Target, excinuclease ABC subunit B from Loktanella (possibly a single domain of it): MRVLAAILLTCAAQPAAAWTFTPDPICKMIQPTETGSITVTYDPATGEYAMMLTRVTDNWVPSDRLTMAFLGARPFQISTDRHVLSDNDTRLTVTDTGFGNVLDGLQFNDVAQVRSGDQTMTIHLAGAAAAVAAFRNCPAPQLS

Starting binder, an antibody Fv: VH: QVQLQESGPGLVKPSETLSLTCTVSGYSITSGGSWNWIRQPFGKGLEWMGYIYSNGRTNFNPSLKNRVTISRDTSKNQFSLKLSSVTAADTAVYYCARMRDDVAIDYWGQGTTVTVSS VL: DIQMTQSPSSLSASVGDRVTITCRASQDINYALNWYQQKPGKAPKLLIYYTIMLQSGVPSRFSGSGSGTDYTFTISSLQPEDIATYFCQQSYDTPYTFGGGTKLEIK

The predicted pose of the binder on its target:
Amino acid sequence: MRVLAAILLTCAAQPAAAWTFTPDPICKMIQPTETGSITVTYDPATGEYAMMLTRVTDNWVPSDRLTMAFLGARPFQISTDRHVLSDNDTRLTVTDTGFGNVLDGLQFNDVAQVRSGDQTMTIHLAGAAAAVAAFRNCPAPQLS
Amino acid sequence: QVQLQESGPGLVKPSETLSLTCTVSGYSITSGGSWNWIRQPFGKGLEWMGYIYSNGRTNFNPSLKNRVTISRDTSKNQFSLKLSSVTAADTAVYYCARMRDDVAIDYWGQGTTVTVSS
Amino acid sequence: DIQMTQSPSSLSASVGDRVTITCRASQDINYALNWYQQKPGKAPKLLIYYTIMLQSGVPSRFSGSGSGTDYTFTISSLQPEDIATYFCQQSYDTPYTFGGGTKLEIK
């Protein structure tokens, strides 16, 4: 009866409440939200960052501008018209070779408020600072 | 452009049920957001009464003591309010409204006045 | 329920004045605070959502700030068309609740 020990104890303890970071196969951090999720990745093979905002109960509607406002200790706002929809419009993606402002916003604030047209997504940033610190340190050649 | 319009009787007798319908145009009530009823007694503040969410889930203000029912007709793109056992205290302007992703009310109907009087 | 205490209840100011209205929540609402303008005989209109976000089409003289339980709405230079009653509203938890309103008049 091995089922018990390994399995579900470790998985159930953390995921619902916290930002998670995984270094493999690419650097990734993810947070569920009330309406979907945010995922941020860095692929060291391409040098590309991506931010993916996924809706679960509905889809994104196309829009001309994406805005992300950070509220907390270091408040600021960023926007872009380079966002793209995919996965039957459930996923909104922004890519770039530098995400310094996104990472600063996530690391040092309490909430991120995303807007695309008439739609919004609220991202709570409790626990994000530790995940961002690990993400910035990725890829760190660690012991194998 | 999203537009909301309230309809229903302007006069309701005490102890009866107030029934209002909101007709939505320019956006499907199943596509997102919550669909709310909010009232304002004359010269007073605003009171949130409840919503029906785009997936059909409902939530009501407990201060209304289970007198509120909110329902929808998706084929007509309408949602409706029923408030039972009304008294003079229920006299108000009634608004239907859309709340964007549980963040803010970005579209309001023009309001309809309902008077409870014998 | 989260009570919203808005002050002042009424205010008179001159065109060009800076106007400030405050709203206090009975508990931490984590920036989930909206501001509405209501002109006589009309429905409310959203001005500011989530503390600082300006609704599309709203002039930049309107702004918001705050955190925790204390929130502030500001008109940087009052215009004649700004005569209205202003309401705050928390969207942190149901039942959603509104402040009592501030009636703004121009001298």

The site lies mostly on target strands, around A69, L71, D110, V111, Q113, T120 and T122, and takes in the loop residue D118. Binder residues carry the prefix VH or VL, and unprefixed residues are the target's. Numbering is sequential along each chain rather than by an antibody scheme.

All structures and outcomes here are computed, and none is measured. Each mutant is made from, and compared with, the best design so far, called the parent sequence.

## Mutant 1

What does VL M53->E, in CDR-L2, do to predicted affinity?

Result: It is much lower, and the edit is dropped. The methionine rests against A69, while the mutant has no reliable pose. A charged carboxylate is probably a poor partner for alanine's methyl group.

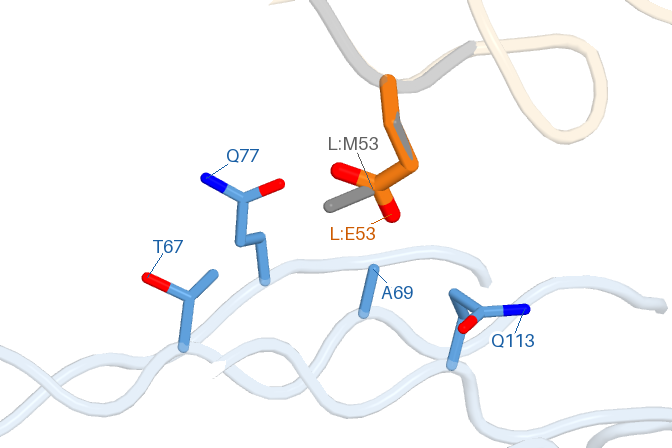
VL M53->E overlaid on the parent's pose near T67, A69, Q77 and Q113, with the old side chain gray, the new one orange and target residues blue. Throughout, dashed lines are the polar contacts of just the one model drawn; the text counts only contacts that most of the models share.

## Mutant 2

How does VL I52->T, in CDR-L2, fare?

Result: It comes out behind in the prediction and is set aside. Isoleucine lies against L71; with threonine, the placement of the binder becomes uncertain. The smaller, more polar side chain likely covers the leucine less well.

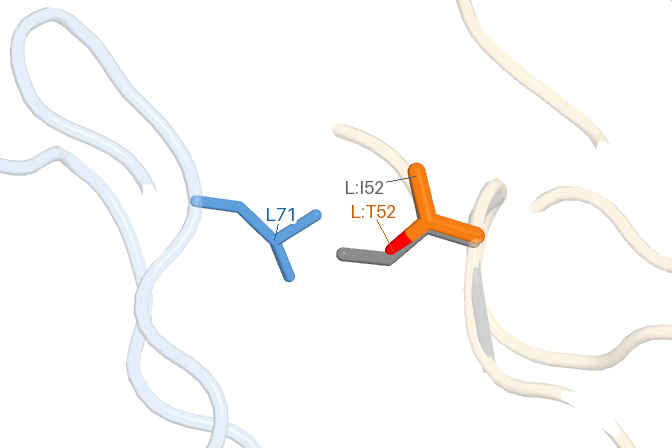
VL I52->T beside L71, overlaid on the parent's pose.

## Mutant 3

What follows from VH R100->K + VH V103->S + VL Y49->T, spanning CDR-H3 and the VL framework?

Result: Predicted affinity is far lower, so the parent sequence stays. VH R100 lies along D118, Q119 and T120, VH V103 grazes Q113, T120 and T122, and VL Y49 meets T120. The mutant finds no dependable pose. All three side chains shrink around T120, which may loosen the fit, but no single edit can be blamed.

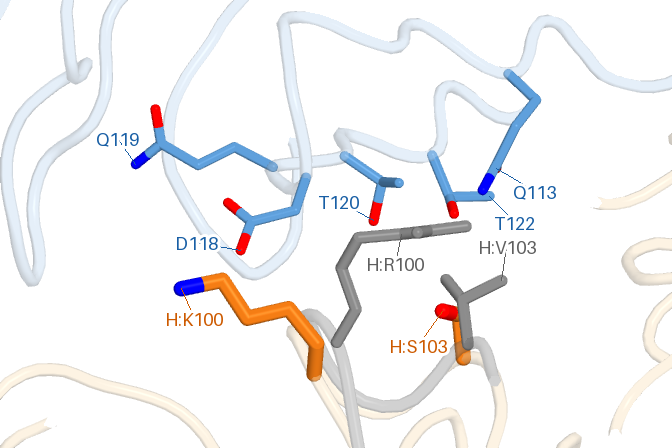
VH R100->K and VH V103->S with Q113, D118, Q119, T120 and T122.

## Mutant 4

Does VL Y92->E, in CDR-L3, change the prediction?

Result: Predicted affinity is higher, and the edit enters the parent sequence. Neither tyrosine nor glutamate makes lasting contact with the target, so the contacts do not explain the gain.

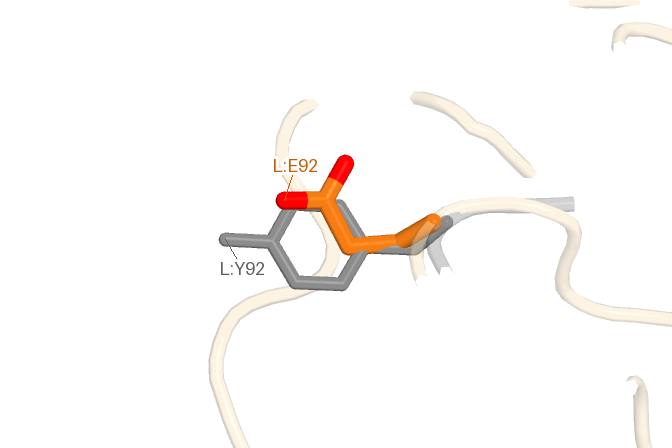
VL Y92->E, with no target residue near enough to draw.

## Mutant 5

What happens with VL Y50->R, in CDR-L2?

Result: The mutant falls far behind in the prediction and is discarded. Tyrosine spans L71, V111, Q113 and T122, whereas arginine yields no settled pose. This uncharged, partly hydrophobic patch seems to suit a broad ring better than a flexible, charged chain.

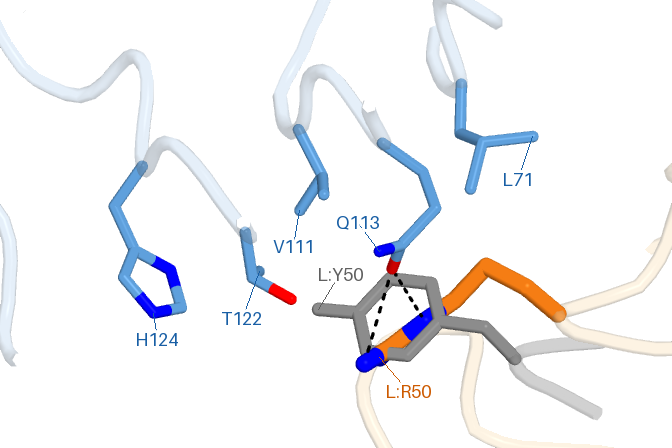
VL Y50->R among L71, V111, Q113, T122 and H124.

## Mutant 6

How does VL Q55->E, in CDR-L2, compare?

Result: It comes out ahead in the prediction and is carried forward. Glutamine has no persistent target contact, but glutamate forms a salt bridge with R115. Since the two are almost the same shape, the added charge is the likely cause.

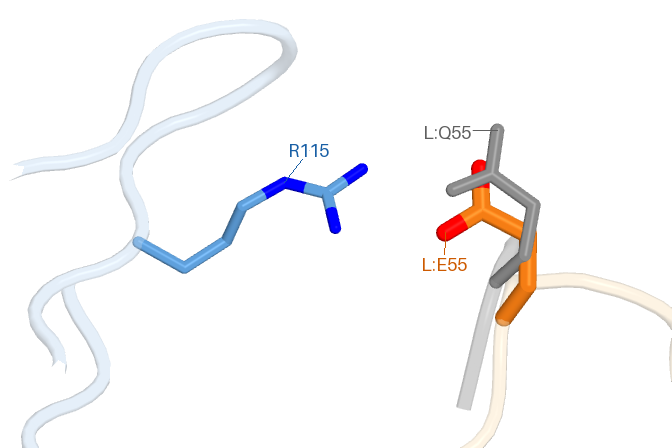
VL Q55->E beside R115.

## Mutant 7

What is the effect of VH D101->S, in CDR-H3?

Result: Predicted affinity is much lower, and aspartate stays. Though close to the like charge of D58, it forms a salt bridge with R55 and hydrogen bonds to both the backbone and side chain of T120. The serine mutant cannot be placed reliably, presumably because a short, neutral hydroxyl cannot sustain that network.

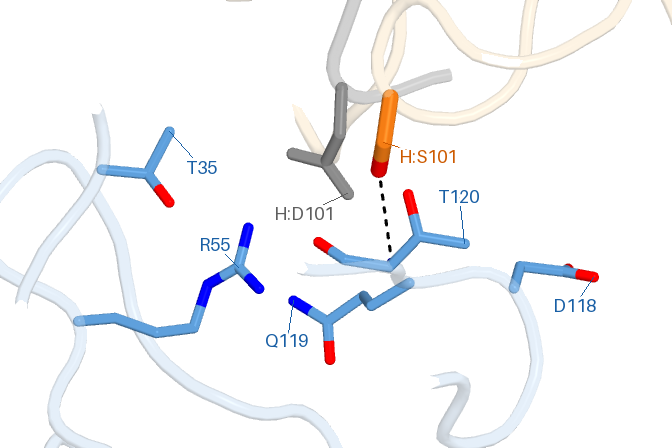
VH D101->S with T35, R55, D118, Q119 and T120.

## Mutant 8

Where does VH R100->D, in CDR-H3, leave the design?

Result: It ends up far behind in the prediction, and the parent sequence is unchanged. Arginine sits against D118 and T120, with the like charge of R115 nearby. Reversing the charge gives no trustworthy pose. Aspartate may trade repulsion from R115 for repulsion from D118 while offering less surface for contact.

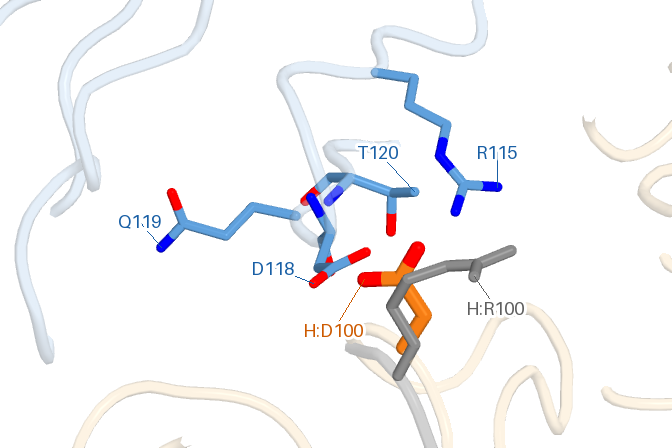
VH R100->D with R115, D118, Q119 and T120.

## Mutant 9

What does VL I52->Y do in CDR-L2?

Result: Predicted affinity is far lower, and the edit is not kept. Tyrosine still touches L71, as isoleucine does, but VL Y50 loses its contact with T122. The larger ring may disturb the seating of the loop. Together with the threonine mutant, this suggests a need for a medium-sized hydrophobic side chain.

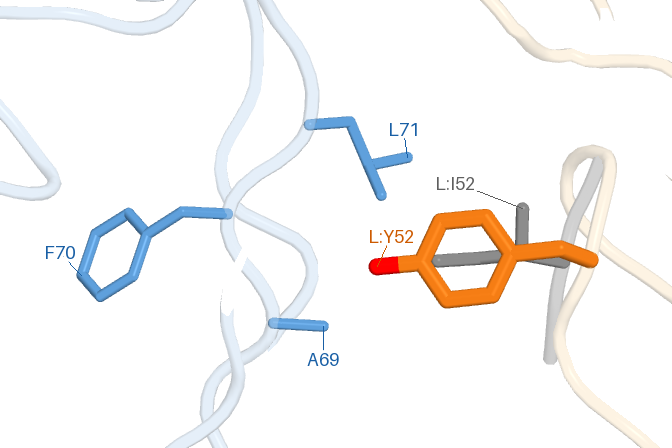
VL I52->Y near A69, F70 and L71.

## Mutant 10

How does the prediction respond to VL Y50->E, in CDR-L2?

Result: The mutant comes out far behind, so tyrosine remains. The ring's contacts with L71, V111, Q113 and T122 give way to an unresolved pose. Both charges now fare badly here, which points to loss of the ring or burial of a charge, whatever its sign.

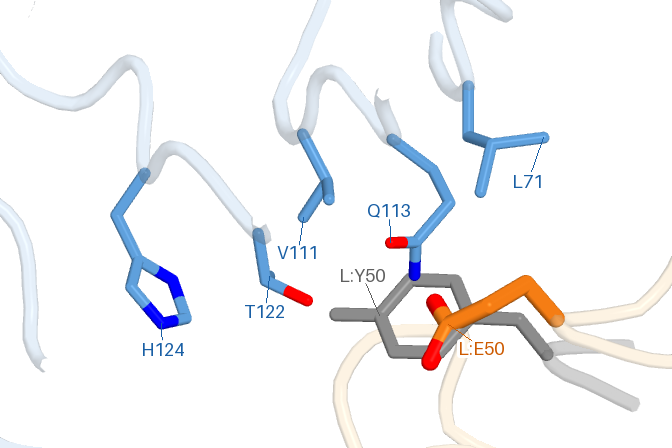
VL Y50->E among L71, V111, Q113, T122 and H124.

## Mutant 11

What comes of VH R100->F, in CDR-H3?

Result: Predicted affinity is much higher, and this becomes the parent sequence. Phenylalanine keeps the contacts with D118 and T120 and lies against R115, where arginine brings a like charge. A neutral ring plausibly preserves the bulk that aspartate lacks while avoiding repulsion from either charged neighbor.

The pose also shifts. VH Y27 gains a hydrogen bond and VH R98 a salt bridge, both with D118, and VH V103 settles against T120. VH D101 leaves both R55 and D58, and VL Y50 loses V111. The gain may owe much to this rearrangement.

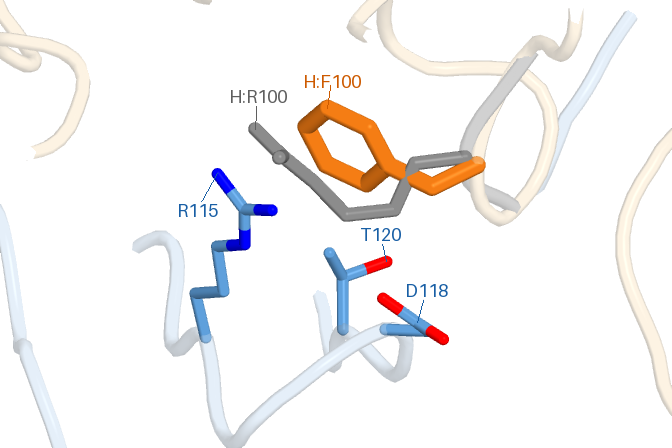
VH R100->F with R115, D118 and T120, the old binder overlaid on the new pose.

## Mutant 12

Does VL S91->T, in CDR-L3, make a difference?

Result: Predicted affinity is essentially unchanged, and serine is retained. Neither residue holds a contact with the target, so the extra methyl group apparently has little to act on.

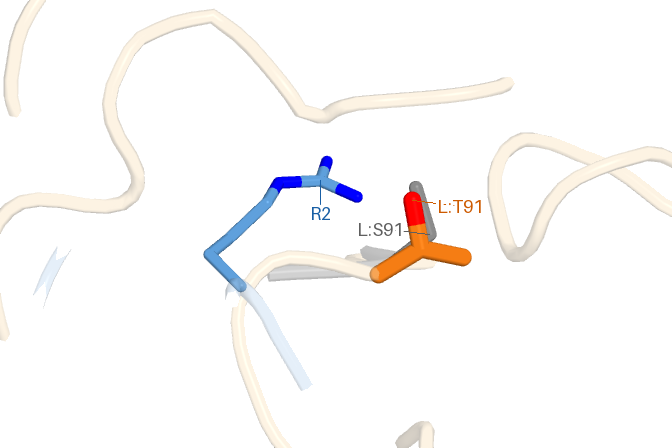
VL S91->T near R2.

## Mutant 13

How does VL I52->Y + VL S91->D + VL Y96->T, across CDR-L2 and CDR-L3, turn out?

Result: It lands far behind in the prediction, and all three edits are dropped. VL I52 now meets A69, L71 and F76; tyrosine keeps the last two and exchanges A69 for P75 and Q77. VL D91 and VL T96 both reach M1, where their predecessors have no stable contact. Added contacts need not mean a better fit. The tyrosine is a suspect, given mutant 9, but the three effects cannot be separated here.

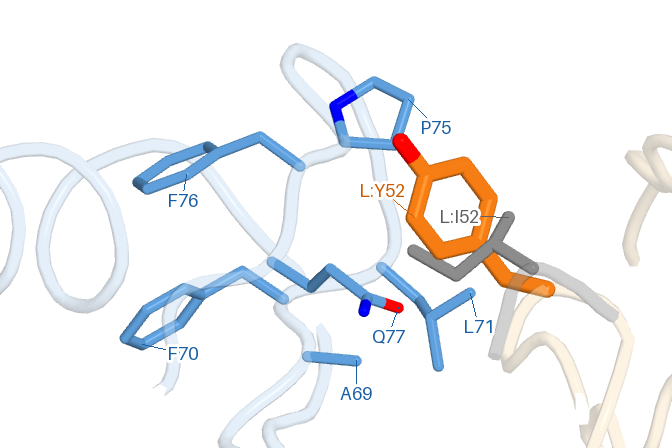
VL I52->Y with A69, F70, L71, P75, F76 and Q77.

## Mutant 14

What does VL L54->M, in CDR-L2, change?

Result: The prediction is about level, so the parent sequence stands. Leucine only brushes Q77, while methionine hydrogen bonds to it through its own backbone. Such a bond needs no particular side chain, and it brings no evident benefit.

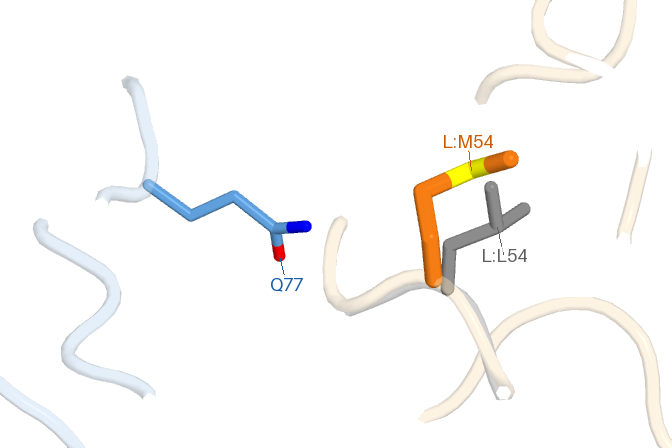
VL L54->M beside Q77.

## Mutant 15

What is the outcome of VH Y53->R + VH R98->K + VL N30->S, in CDR-H2, CDR-H3 and CDR-L1?

Result: The mutant comes out ahead in the prediction, and all three edits are kept. VH K98 preserves the arginine's salt bridge with D118, and the other two positions make no regular target contact before or after. Elsewhere, VH Y27 fits more closely against D118, while VH D106 loses a salt bridge with R115. These mixed changes do not clearly explain the gain, and no edit can take individual credit.

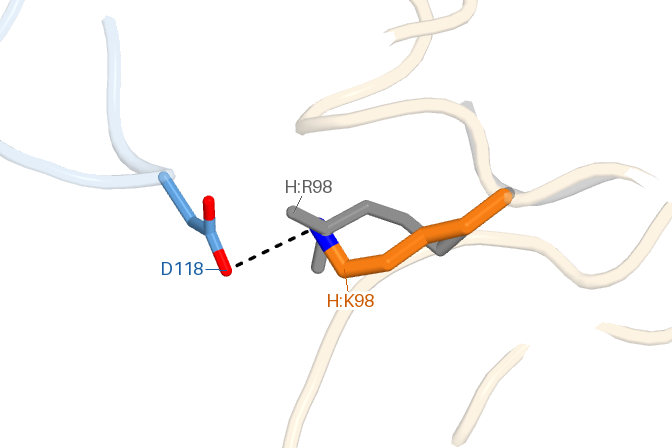
VH R98->K beside D118.

## Mutant 16

What happens with VL E55->Y, in CDR-L2?

Result: Predicted affinity is lower, and glutamate stays. Its salt bridge with R115 is replaced by a glancing contact. Both neutral residues tried here trail glutamate, which supports the importance of the negative charge.

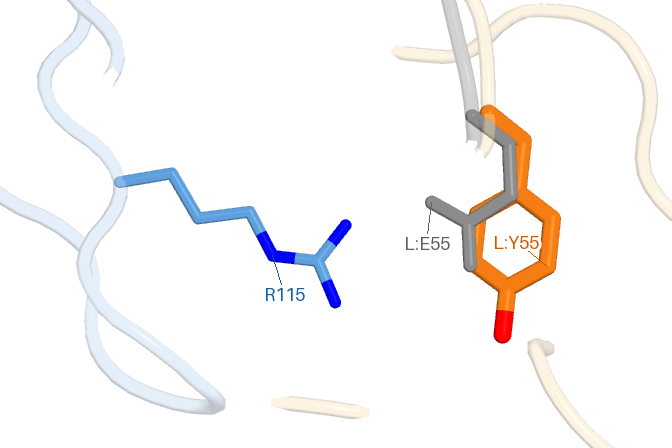
VL E55->Y beside R115.

## The final design

Mutant 15 is the best overall, far ahead of the start in the prediction and with a confidently modelled interface. It carries VH Y53->R + VH R98->K + VH R100->F + VL N30->S + VL Q55->E + VL Y92->E.

Final sequence: VH: QVQLQESGPGLVKPSETLSLTCTVSGYSITSGGSWNWIRQPFGKGLEWMGYIRSNGRTNFNPSLKNRVTISRDTSKNQFSLKLSSVTAADTAVYYCAKMFDDVAIDYWGQGTTVTVSS VL: DIQMTQSPSSLSASVGDRVTITCRASQDISYALNWYQQKPGKAPKLLIYYTIMLESGVPSRFSGSGSGTDYTFTISSLQPEDIATYFCQQSEDTPYTFGGGTKLEIK

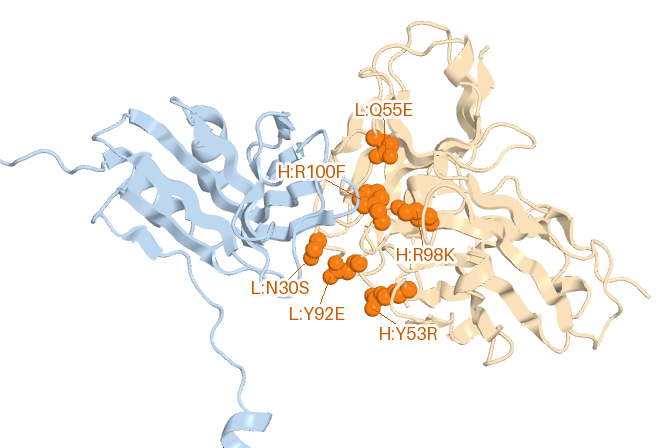
The final complex, with the target pale blue, the binder pale orange and side chains that differ from the start as orange spheres.

## What this target wants

Over the patch around A69 and L71, the predictions favor uncharged, well-fitting side chains: an aromatic ring at VL Y50, a medium-sized hydrophobe at VL I52 and methionine at VL M53. VL Y31 adds contact with L71 and a hydrogen bond to D110, though it is never varied.

Around R115, D118 and T120, they favor a neutral ring at VH F100, an acid at VL E55 to pair with R115, and aspartate at VH D101 to hydrogen bond with T120. In the final model, D118 is held by the positive VH K98 and by VH Y27, while VL Y49 meets R115 and VH V103 meets T120.

The predictions argue against charges at VL 50, an acid at VL 53 or VH 100, a small polar or bulky aromatic residue at VL 52, and removing the acid at VL 55 or VH 101.